# Side-chain replacements in a nanobody against a DinB family protein

The target was a DinB family protein from Cytophagales.

Target sequence: MNASVKSVFQELEQQLEALLSLVKNLPEEKYNTSAFPGKWSISQILTHLLTSEKLSLAYIKKKAQGIDAVKNSGLVETLRLWLLIISQRIPLKYKAPKVMVDNTPPAMPLPKLIEEWSIVRNELKQFLENMEDKHVRKVIYKHPLAGRLDVRQTMIFFREHIIHHTPQIKRQL

Starting nanobody (the binder), numbered sequentially along the chain: QVQLVESGGGLVQAEGSLRLSCLVSGDFSGVLSEGWYRQAPGKQREFVARIVKNLVEDYADSVRGRFTISKDNSKKTLYLQMGSLQPEDTAVYYCRLKRRNSYWGQGTQVTVSS

A model of the two together, with the target as the first chain:
Amino acid sequence: MNASVKSVFQELEQQLEALLSLVKNLPEEKYNTSAFPGKWSISQILTHLLTSEKLSLAYIKKKAQGIDAVKNSGLVETLRLWLLIISQRIPLKYKAPKVMVDNTPPAMPLPKLIEEWSIVRNELKQFLENMEDKHVRKVIYKHPLAGRLDVRQTMIFFREHIIHHTPQIKRQL
Amino acid sequence: QVQLVESGGGLVQAEGSLRLSCLVSGDFSGVLSEGWYRQAPGKQREFVARIVKNLVEDYADSVRGRFTISKDNSKKTLYLQMGSLQPEDTAVYYCRLKRRNSYWGQGTQVTVSS
Repeated sequence: MNASVKSVFQELEQQLEALLSLVKNLPEEKYNTSAFPGKWSISQILTHLLTSEKLSLAYIKKKAQGIDAVKNSGLVETLRLWLLIISQRIPLKYKAPKVMVDNTPPAMPLPKLIEEWSIVRNELKQFLENMEDKHVRKVIYKHPLAGRLDVRQTMIFFREHIIHHTPQIKRQL
Repeated sequence: QVQLVESGGGLVQAEGSLRLSCLVSGDFSGVLSEGWYRQAPGKQREFVARIVKNLVEDYADSVRGRFTISKDNSKKTLYLQMGSLQPEDTAVYYCRLKRRNSYWGQGTQVTVSS
């Protein structure tokens, strides 16, 4: 595995473990029931995060089938990702996109959610281990807001997506 | 290669206790869950308890509050502490380790007499 890719992947794994540790001992009612009217429960937030990574990985695997023809990431992609990171961290008054609101994720029991997320992360790890260094910069992912991303930038987005949703979980602990 | 060896089964009276052990040999990398299943005569194998990614314990409703799963990483041993045993708990108990594939032990017989 490329060293910079490995570093980001290890950060993701530590982040996920920390996130799941916050909720591992919650009573089932608190895990499954939203504390605030019209807001997602902890179960729904975690399922949303898992579903995002699962769908993203499926896209990456499909795009990688023609990876030699794929364009490399450059300054534009780096700047777009940087702008996304800033927008996720600045406290802007922002409505969620209608697509996210209209696609409320189904609840999932925490043991099953952890197992499925681990499967997705193990598949990502295997994909990264089989990736040649010359392909690390290939734009193998397209984010609706951030645009085209290489694999390292995609994992940075996964990290930032979890950071974005962590306060929503913490308010319900 | 992963090998699982169960022990600790036997005959016990109702309301009694047993502790099952599962010695795991081989590579632990990529383990998703470790747990116990049981199969009574004429029934399908059913879930009893598991530890998922060393983070959460999960129990079947029929054993919740009576059974406790644990592990000792230094001894590479998974345990099932079974308390308040009833005749309905009579089964062959199997240790399971799940990675990409599931690995099963040979099973150990637990018999609870009335």

All structures here were modeled, so every effect on binding is a prediction rather than a measurement.

## Step 1: V52->Y

Binder V52, in CDR2, rested against P111, I114 and E115 on a target helix. With tyrosine there, predicted affinity decreased sharply. The variant had no reliable pose, so the cause could only be inferred: a phenol ring probably needed more room than this spot offered. The starting design remained the running best.

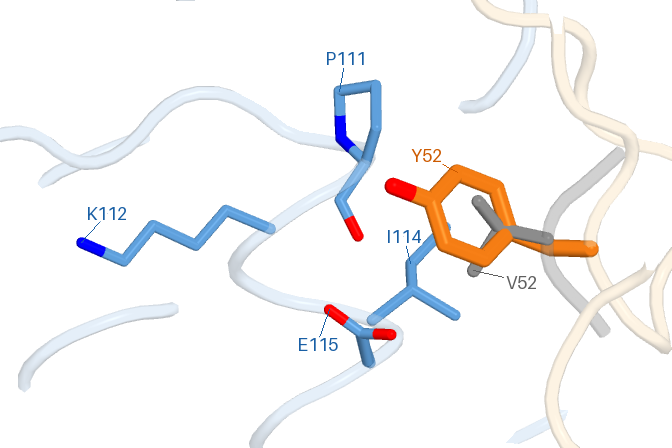
V52->Y overlaid on the earlier pose near target P111, K112, I114 and E115, with the old side chain gray, the new one orange and target residues blue. The close-ups each come from a single predicted structure, whose polar contacts are dashed; the text counts only contacts that most of the models share.

## Step 2: G30->D and K53->R

G30, in CDR1, only grazed target N122, while K53, in CDR2, lay against target I114 and S118. The double replacement was predicted to bind better and became the running best.

D30 formed a salt bridge with target K125. R53 stayed on I114, hydrogen-bonded to S118 and paired with target E13 and E17, while binder L55 traded target I114 for E17. Both new side chains met opposite charges, which plausibly helped, although this step could not apportion the credit.

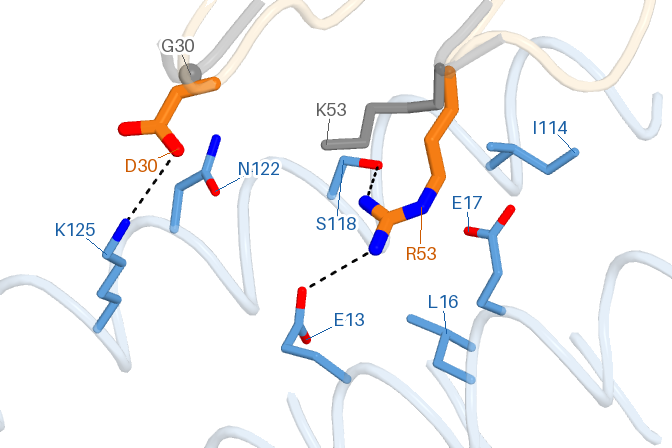
G30->D and K53->R with target E13, E17, I114, S118, N122 and K125.

## Step 3: L32->I, L55->Y, E57->F and K98->N

In CDR1, L32 contacted target S118 and I119. In CDR2, L55 lay on target E17 and L20, and E57 brushed target P111. K98, in CDR3, paired with target E115. Together the replacements gave a large predicted loss and were dropped.

I32 added target N122, but Y55 shifted to target K24, F57 found no stable partner and N98 hardly reached the target. Binder R53 also lost E13. The broken charge pairs may have been costly, but no single replacement could be blamed.

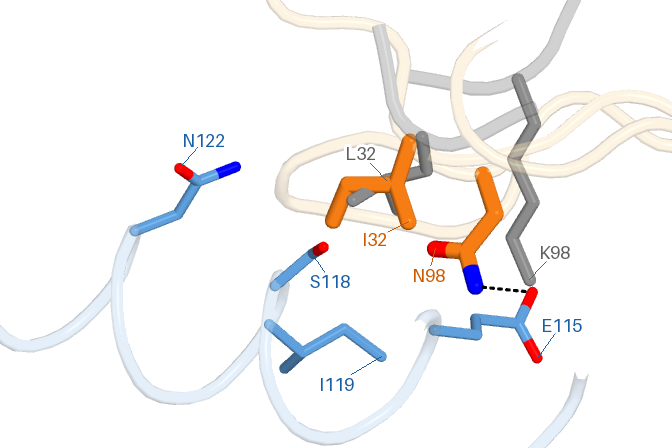
L32->I and K98->N with target E115, S118, I119 and N122.

## Step 4: S33->I

S33, in CDR1, sat just within reach of target E115. The isoleucine variant was predicted to bind much more weakly and was set aside.

I33 leaned on E115, and its neighbor L32 lost target I119. With these particular neighbors, the added bulk may have nudged the loop out of place.

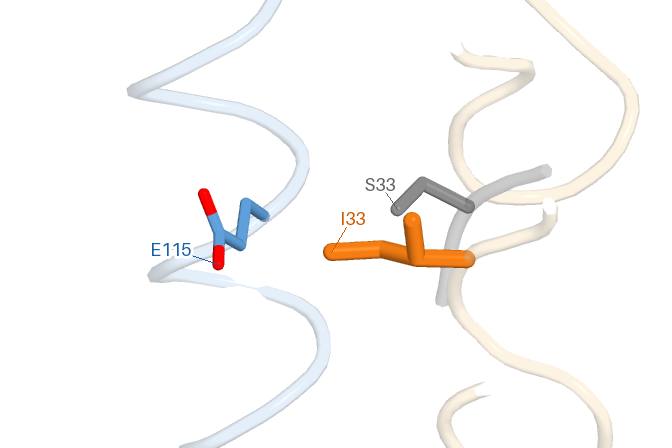
S33->I beside target E115.

## Step 5: V56->L

V56, in CDR2, sat among target K24, L110, P111 and I114. Predicted affinity increased with leucine, making this the running best.

L56 kept the same partners, and its extra carbon probably filled the largely hydrophobic patch more fully. Binder L32 and K98 settled against target E115 and L55 reached K24, although V52 left P111 and both R53 and L55 left E17.

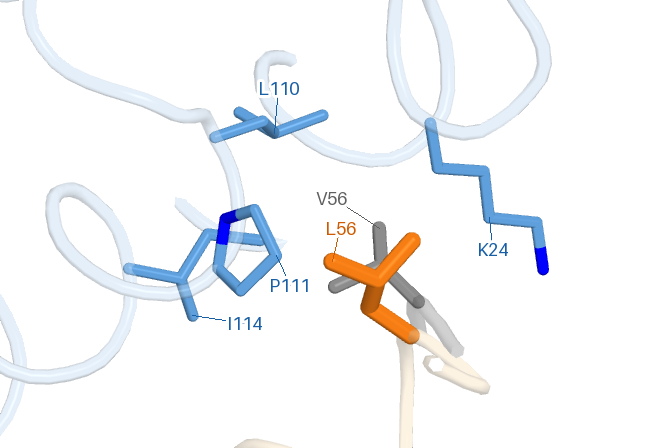
V56->L among target K24, L110, P111 and I114.

## Step 6: R53->S

Binder R53 paired with target E13, lay along I114 and hydrogen-bonded to S118. Serine brought a steep predicted loss, so arginine stayed.

S53 retained only the hydrogen bond to S118. That bond was apparently no substitute for a long side chain that could both cover I114 and carry a charge to E13.

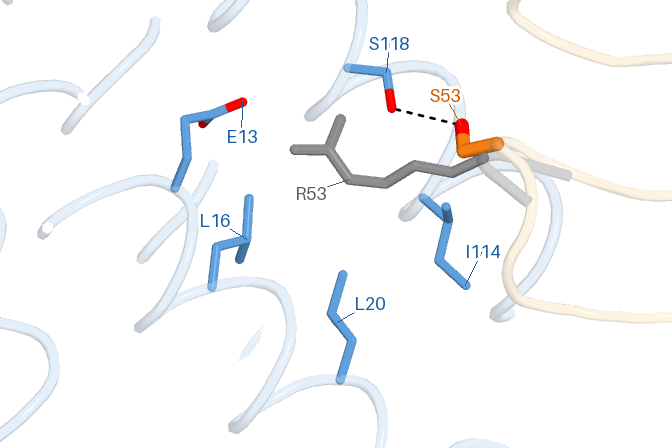
R53->S with target E13, L16, L20, I114 and S118.

## Step 7: R53->L and D58->T

R53 bridged target E13, I114 and S118, and D58, in CDR2, rested on target P111. This pair was predicted to bind far worse and was discarded.

No dependable pose emerged. Leucine could offer neither arginine's charge nor its hydrogen bonds, a likely handicap, but the effect of T58 could not be separated out.

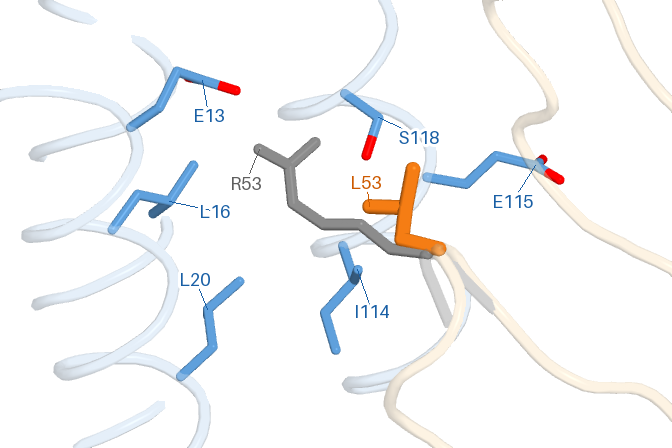
R53->L overlaid on the earlier pose near target E13, L16, L20, I114, E115 and S118.

## Step 8: R53->Y and L55->A

Here R53, with its link to target E13, was replaced along with L55, which covered target L20 and K24. Predicted affinity fell a long way, and the running best stood.

The binder could not be placed with confidence. Tyrosine lacked the positive charge and alanine removed most of a hydrophobic side chain; either or both could have been responsible.

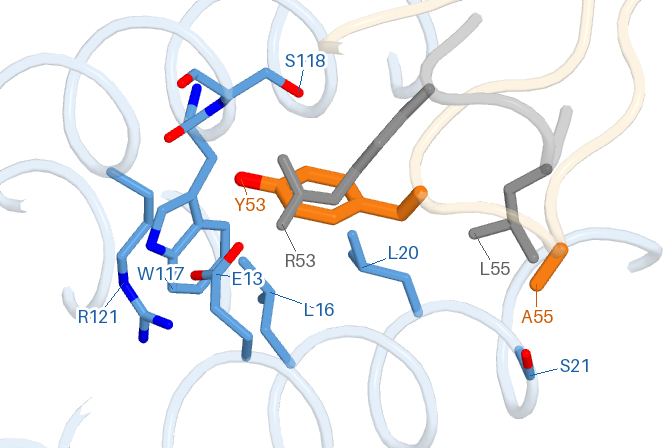
R53->Y and L55->A near target E13, L16, L20, S21, W117, S118 and R121.

## Step 9: R53->K

This replacement reversed part of step 2, returning lysine to the site where R53 engaged target E13, I114 and S118. The variant was predicted to bind more weakly and was not kept.

K53 touched I114 and S118 but made neither the salt bridge nor the hydrogen bond, and binder L32 and K98 packed less against target E115. Positive charge alone seemed insufficient. Arginine's longer reach and broad guanidinium group probably let it serve E13 and S118 at once.

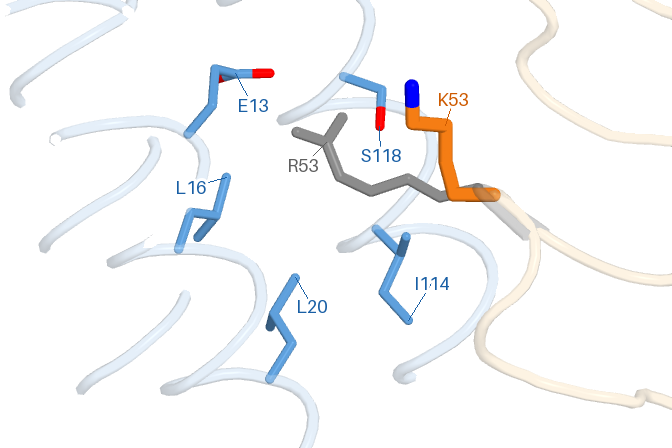
R53->K with target E13, L16, L20, I114 and S118.

## Step 10: V52->L

In the running best, binder V52 contacted target I114 and E115. Leucine gave a predicted loss, and valine was retained.

L52 touched target P111 instead, while binder L32 and K98 again packed less against E115. Leucine branches one carbon farther from the backbone than valine, a shape that may have fitted poorly so close to the helix.

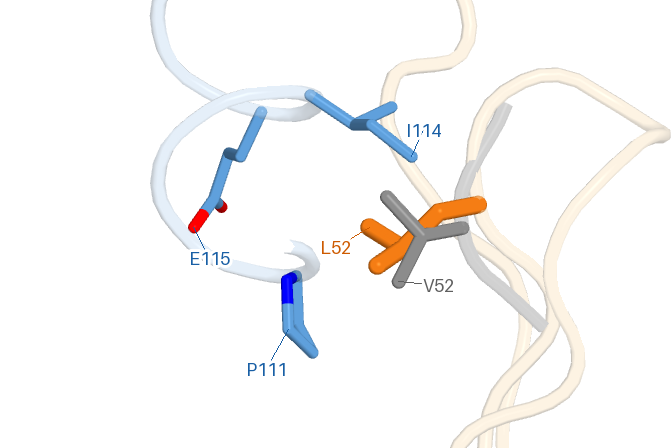
V52->L with target P111, I114 and E115.

## Step 11: V52->M and L56->E

V52 lay on target I114 and E115, and L56 on target K24, L110, P111 and I114. Predicted affinity decreased greatly, and neither replacement was carried forward.

There was no trustworthy pose to inspect. Burying a carboxylate in the hydrophobic patch would be expected to cost energy, though the long, flexible methionine may also have contributed.

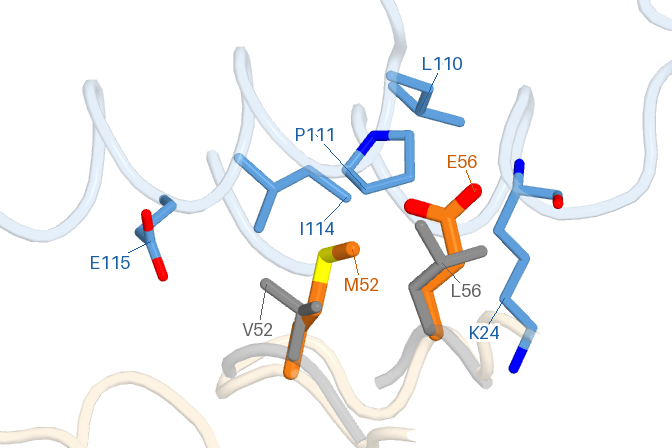
V52->M and L56->E overlaid on the earlier pose near target K24, L110, P111, I114 and E115.

## Step 12: L32->I

Binder L32 lay across target E115, S118 and I119. Isoleucine, tried this time on its own, was predicted to bind more tightly and entered the running best.

I32 had the same partners, and binder K98 actually lost its hold on E115, so the contacts did not explain the gain. A subtly better fit was one possibility. Step 3 had shown how a failed combination could hide a useful replacement.

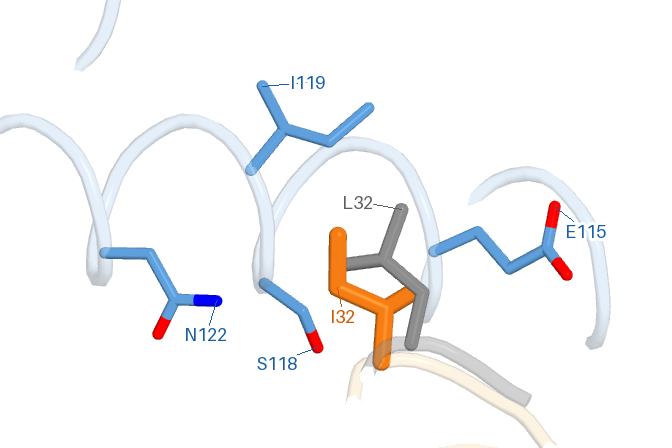
L32->I with target E115, S118, I119 and N122.

## Step 13: V52->I and N54->G

V52 contacted target I114 and E115, whereas N54, also in CDR2, had no lasting partner. Predicted affinity was essentially unchanged, so the running best stayed as it was.

I52 added target P111, and G54 remained out of contact. At target E115, binder K98 regained its salt bridge while S33 lost a hydrogen bond it had acquired. Isoleucine seemed tolerated, perhaps because it shares valine's branching at the beta carbon.

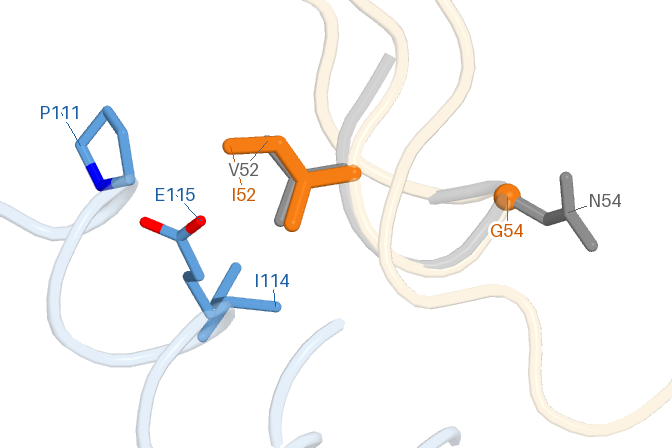
V52->I and N54->G with target P111, I114 and E115.

## Step 14: R50->S and L56->R

R50, in CDR2, formed a salt bridge with target E115, and L56 occupied the patch of target K24, L110, P111 and I114. The result was a large predicted loss, and both replacements were dropped.

S50 no longer held the target. R56 hydrogen-bonded to the K24 backbone and touched P111 but left L110 and I114, and binder S33 lost its bond to E115. The new polar contacts, including R53 with target E17, apparently could not repay these losses.

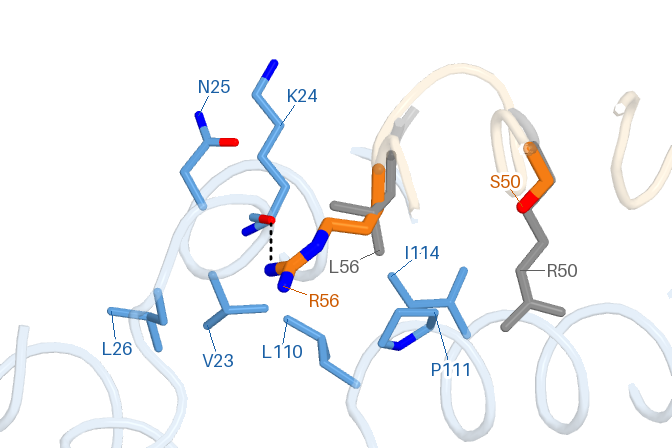
R50->S and L56->R near target K24, L110, P111 and I114.

## Step 15: V52->W and L55->F

V52 sat on target I114 and E115, and L55 on target L20 and K24. With both made aromatic, the design was predicted to bind much worse and was abandoned.

The binder shifted, putting W52 on target P111 and I114 and F55 on target E17. Binder D30 lost K125, and S33 and R50 lost E115. The larger rings probably pushed the nanobody out of register with its polar partners.

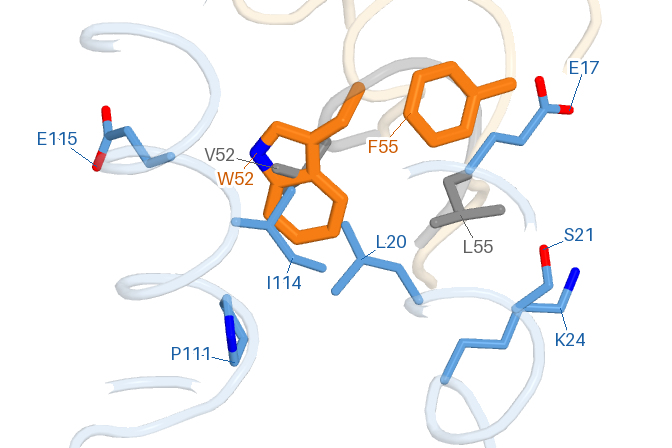
V52->W and L55->F with target E17, L20, K24, P111, I114 and E115.

## Step 16: F28->T, S33->I, E34->I and V52->I

F28 and E34, in CDR1, had no persistent target contacts. S33 hydrogen-bonded to target E115, and V52 touched I114 and E115. The combination brought a predicted gain and became the running best.

T28 and I34 stayed off the target, I33 leaned on E115, and I52 covered P111 and I114. Binder K98 took over from R50 in pairing with E115. No replacement could be credited individually. S33->I had fared badly in step 4, so its effect probably depended on its surroundings, which now included I32 and I52.

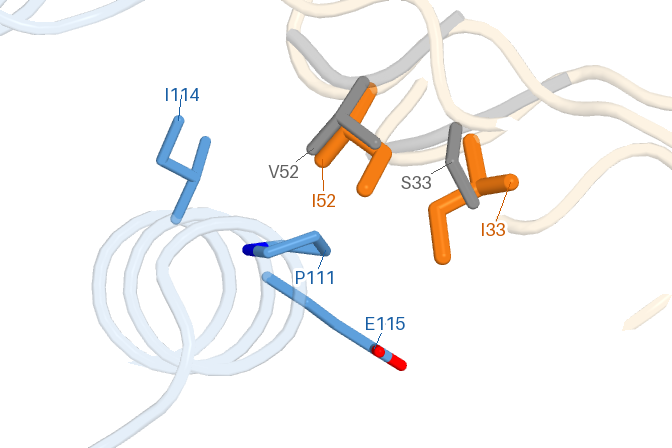
S33->I and V52->I with target P111, I114 and E115.

## Step 17: I52->W and K98->H

Binder I52 covered target P111 and I114, and K98 held the salt bridge to target E115. Predicted affinity dropped steeply, leaving the running best in place.

No convincing pose was found. Tryptophan likely crowded position 52, and histidine, shorter and mostly neutral, would be a poor stand-in for lysine; their effects could not be disentangled.

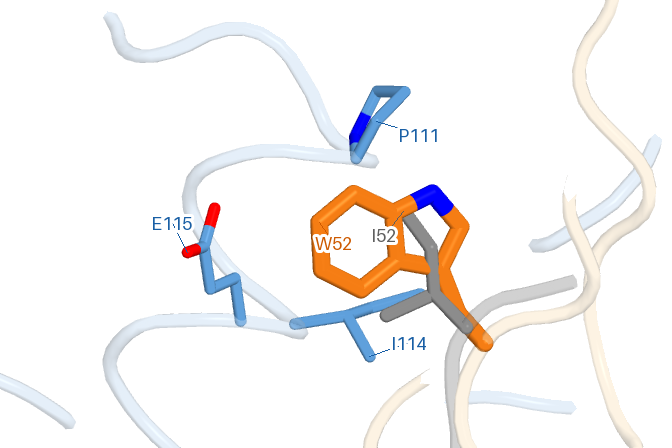
I52->W near target P111, I114 and E115.

## Step 18: I32->Y

Binder I32 lay across target E115, S118 and I119. The tyrosine variant was predicted to bind far more weakly, and isoleucine was kept.

Y32 made no stable contact, and binder D30 lost target N122. New backbone hydrogen bonds, from binder S29 to target K125 and binder V31 to N122, did not compensate, nor did the restored pairing of R50 with E115. The ring probably did not fit, forcing CDR1 to rearrange.

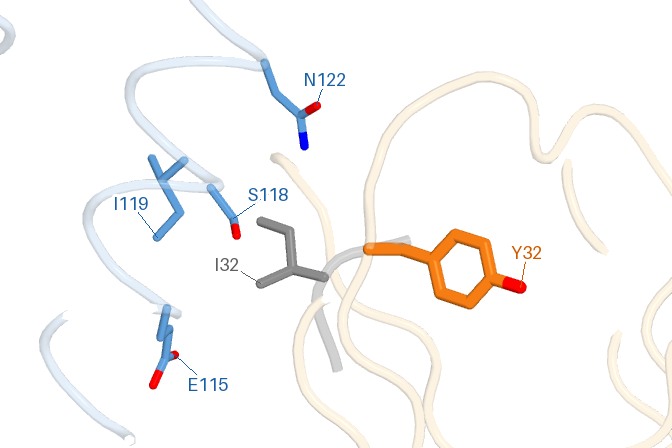
I32->Y with target E115, S118, I119 and N122.

## The final design and what the target wants

The best design overall came from step 16 and carried F28->T, G30->D, L32->I, S33->I, E34->I, V52->I, K53->R and V56->L. It had a confidently modeled interface and was predicted to bind far more tightly than the start.

Final sequence: QVQLVESGGGLVQAEGSLRLSCLVSGDTSDVIIIGWYRQAPGKQREFVARIIRNLLEDYADSVRGRFTISKDNSKKTLYLQMGSLQPEDTAVYYCRLKRRNSYWGQGTQVTVSS

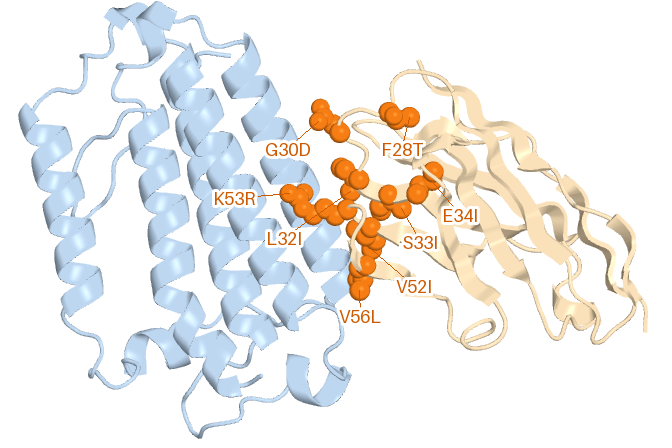
The final complex, with the target pale blue, the binder pale orange and side chains that differ from the start as orange spheres.

The predictions favored medium-sized aliphatic side chains against the target's helices: isoleucine at binder position 32 over target E115, S118 and I119, valine or isoleucine at 52 against I114, and leucine at 56 on L110, P111 and I114. Binder L55 on target L20 and K24, and D58 on P111, completed this surface, though neither was varied alone.

Around that core, the models favored complementary charges. Arginine at binder position 53 was the clearest preference, reaching target E13, I114 and S118 despite the nearby positive R121. Binder D30 met target K125 and N122, and K98 paired with E115, although that last salt bridge came and went among the better designs.

The predictions argued against aromatic rings at 32 and 52, leucine at 52, and shorter side chains at 53. Charged residues at 56 also fared poorly, though only ever in combination, and isoleucine at 33 was favored only in the company of other replacements.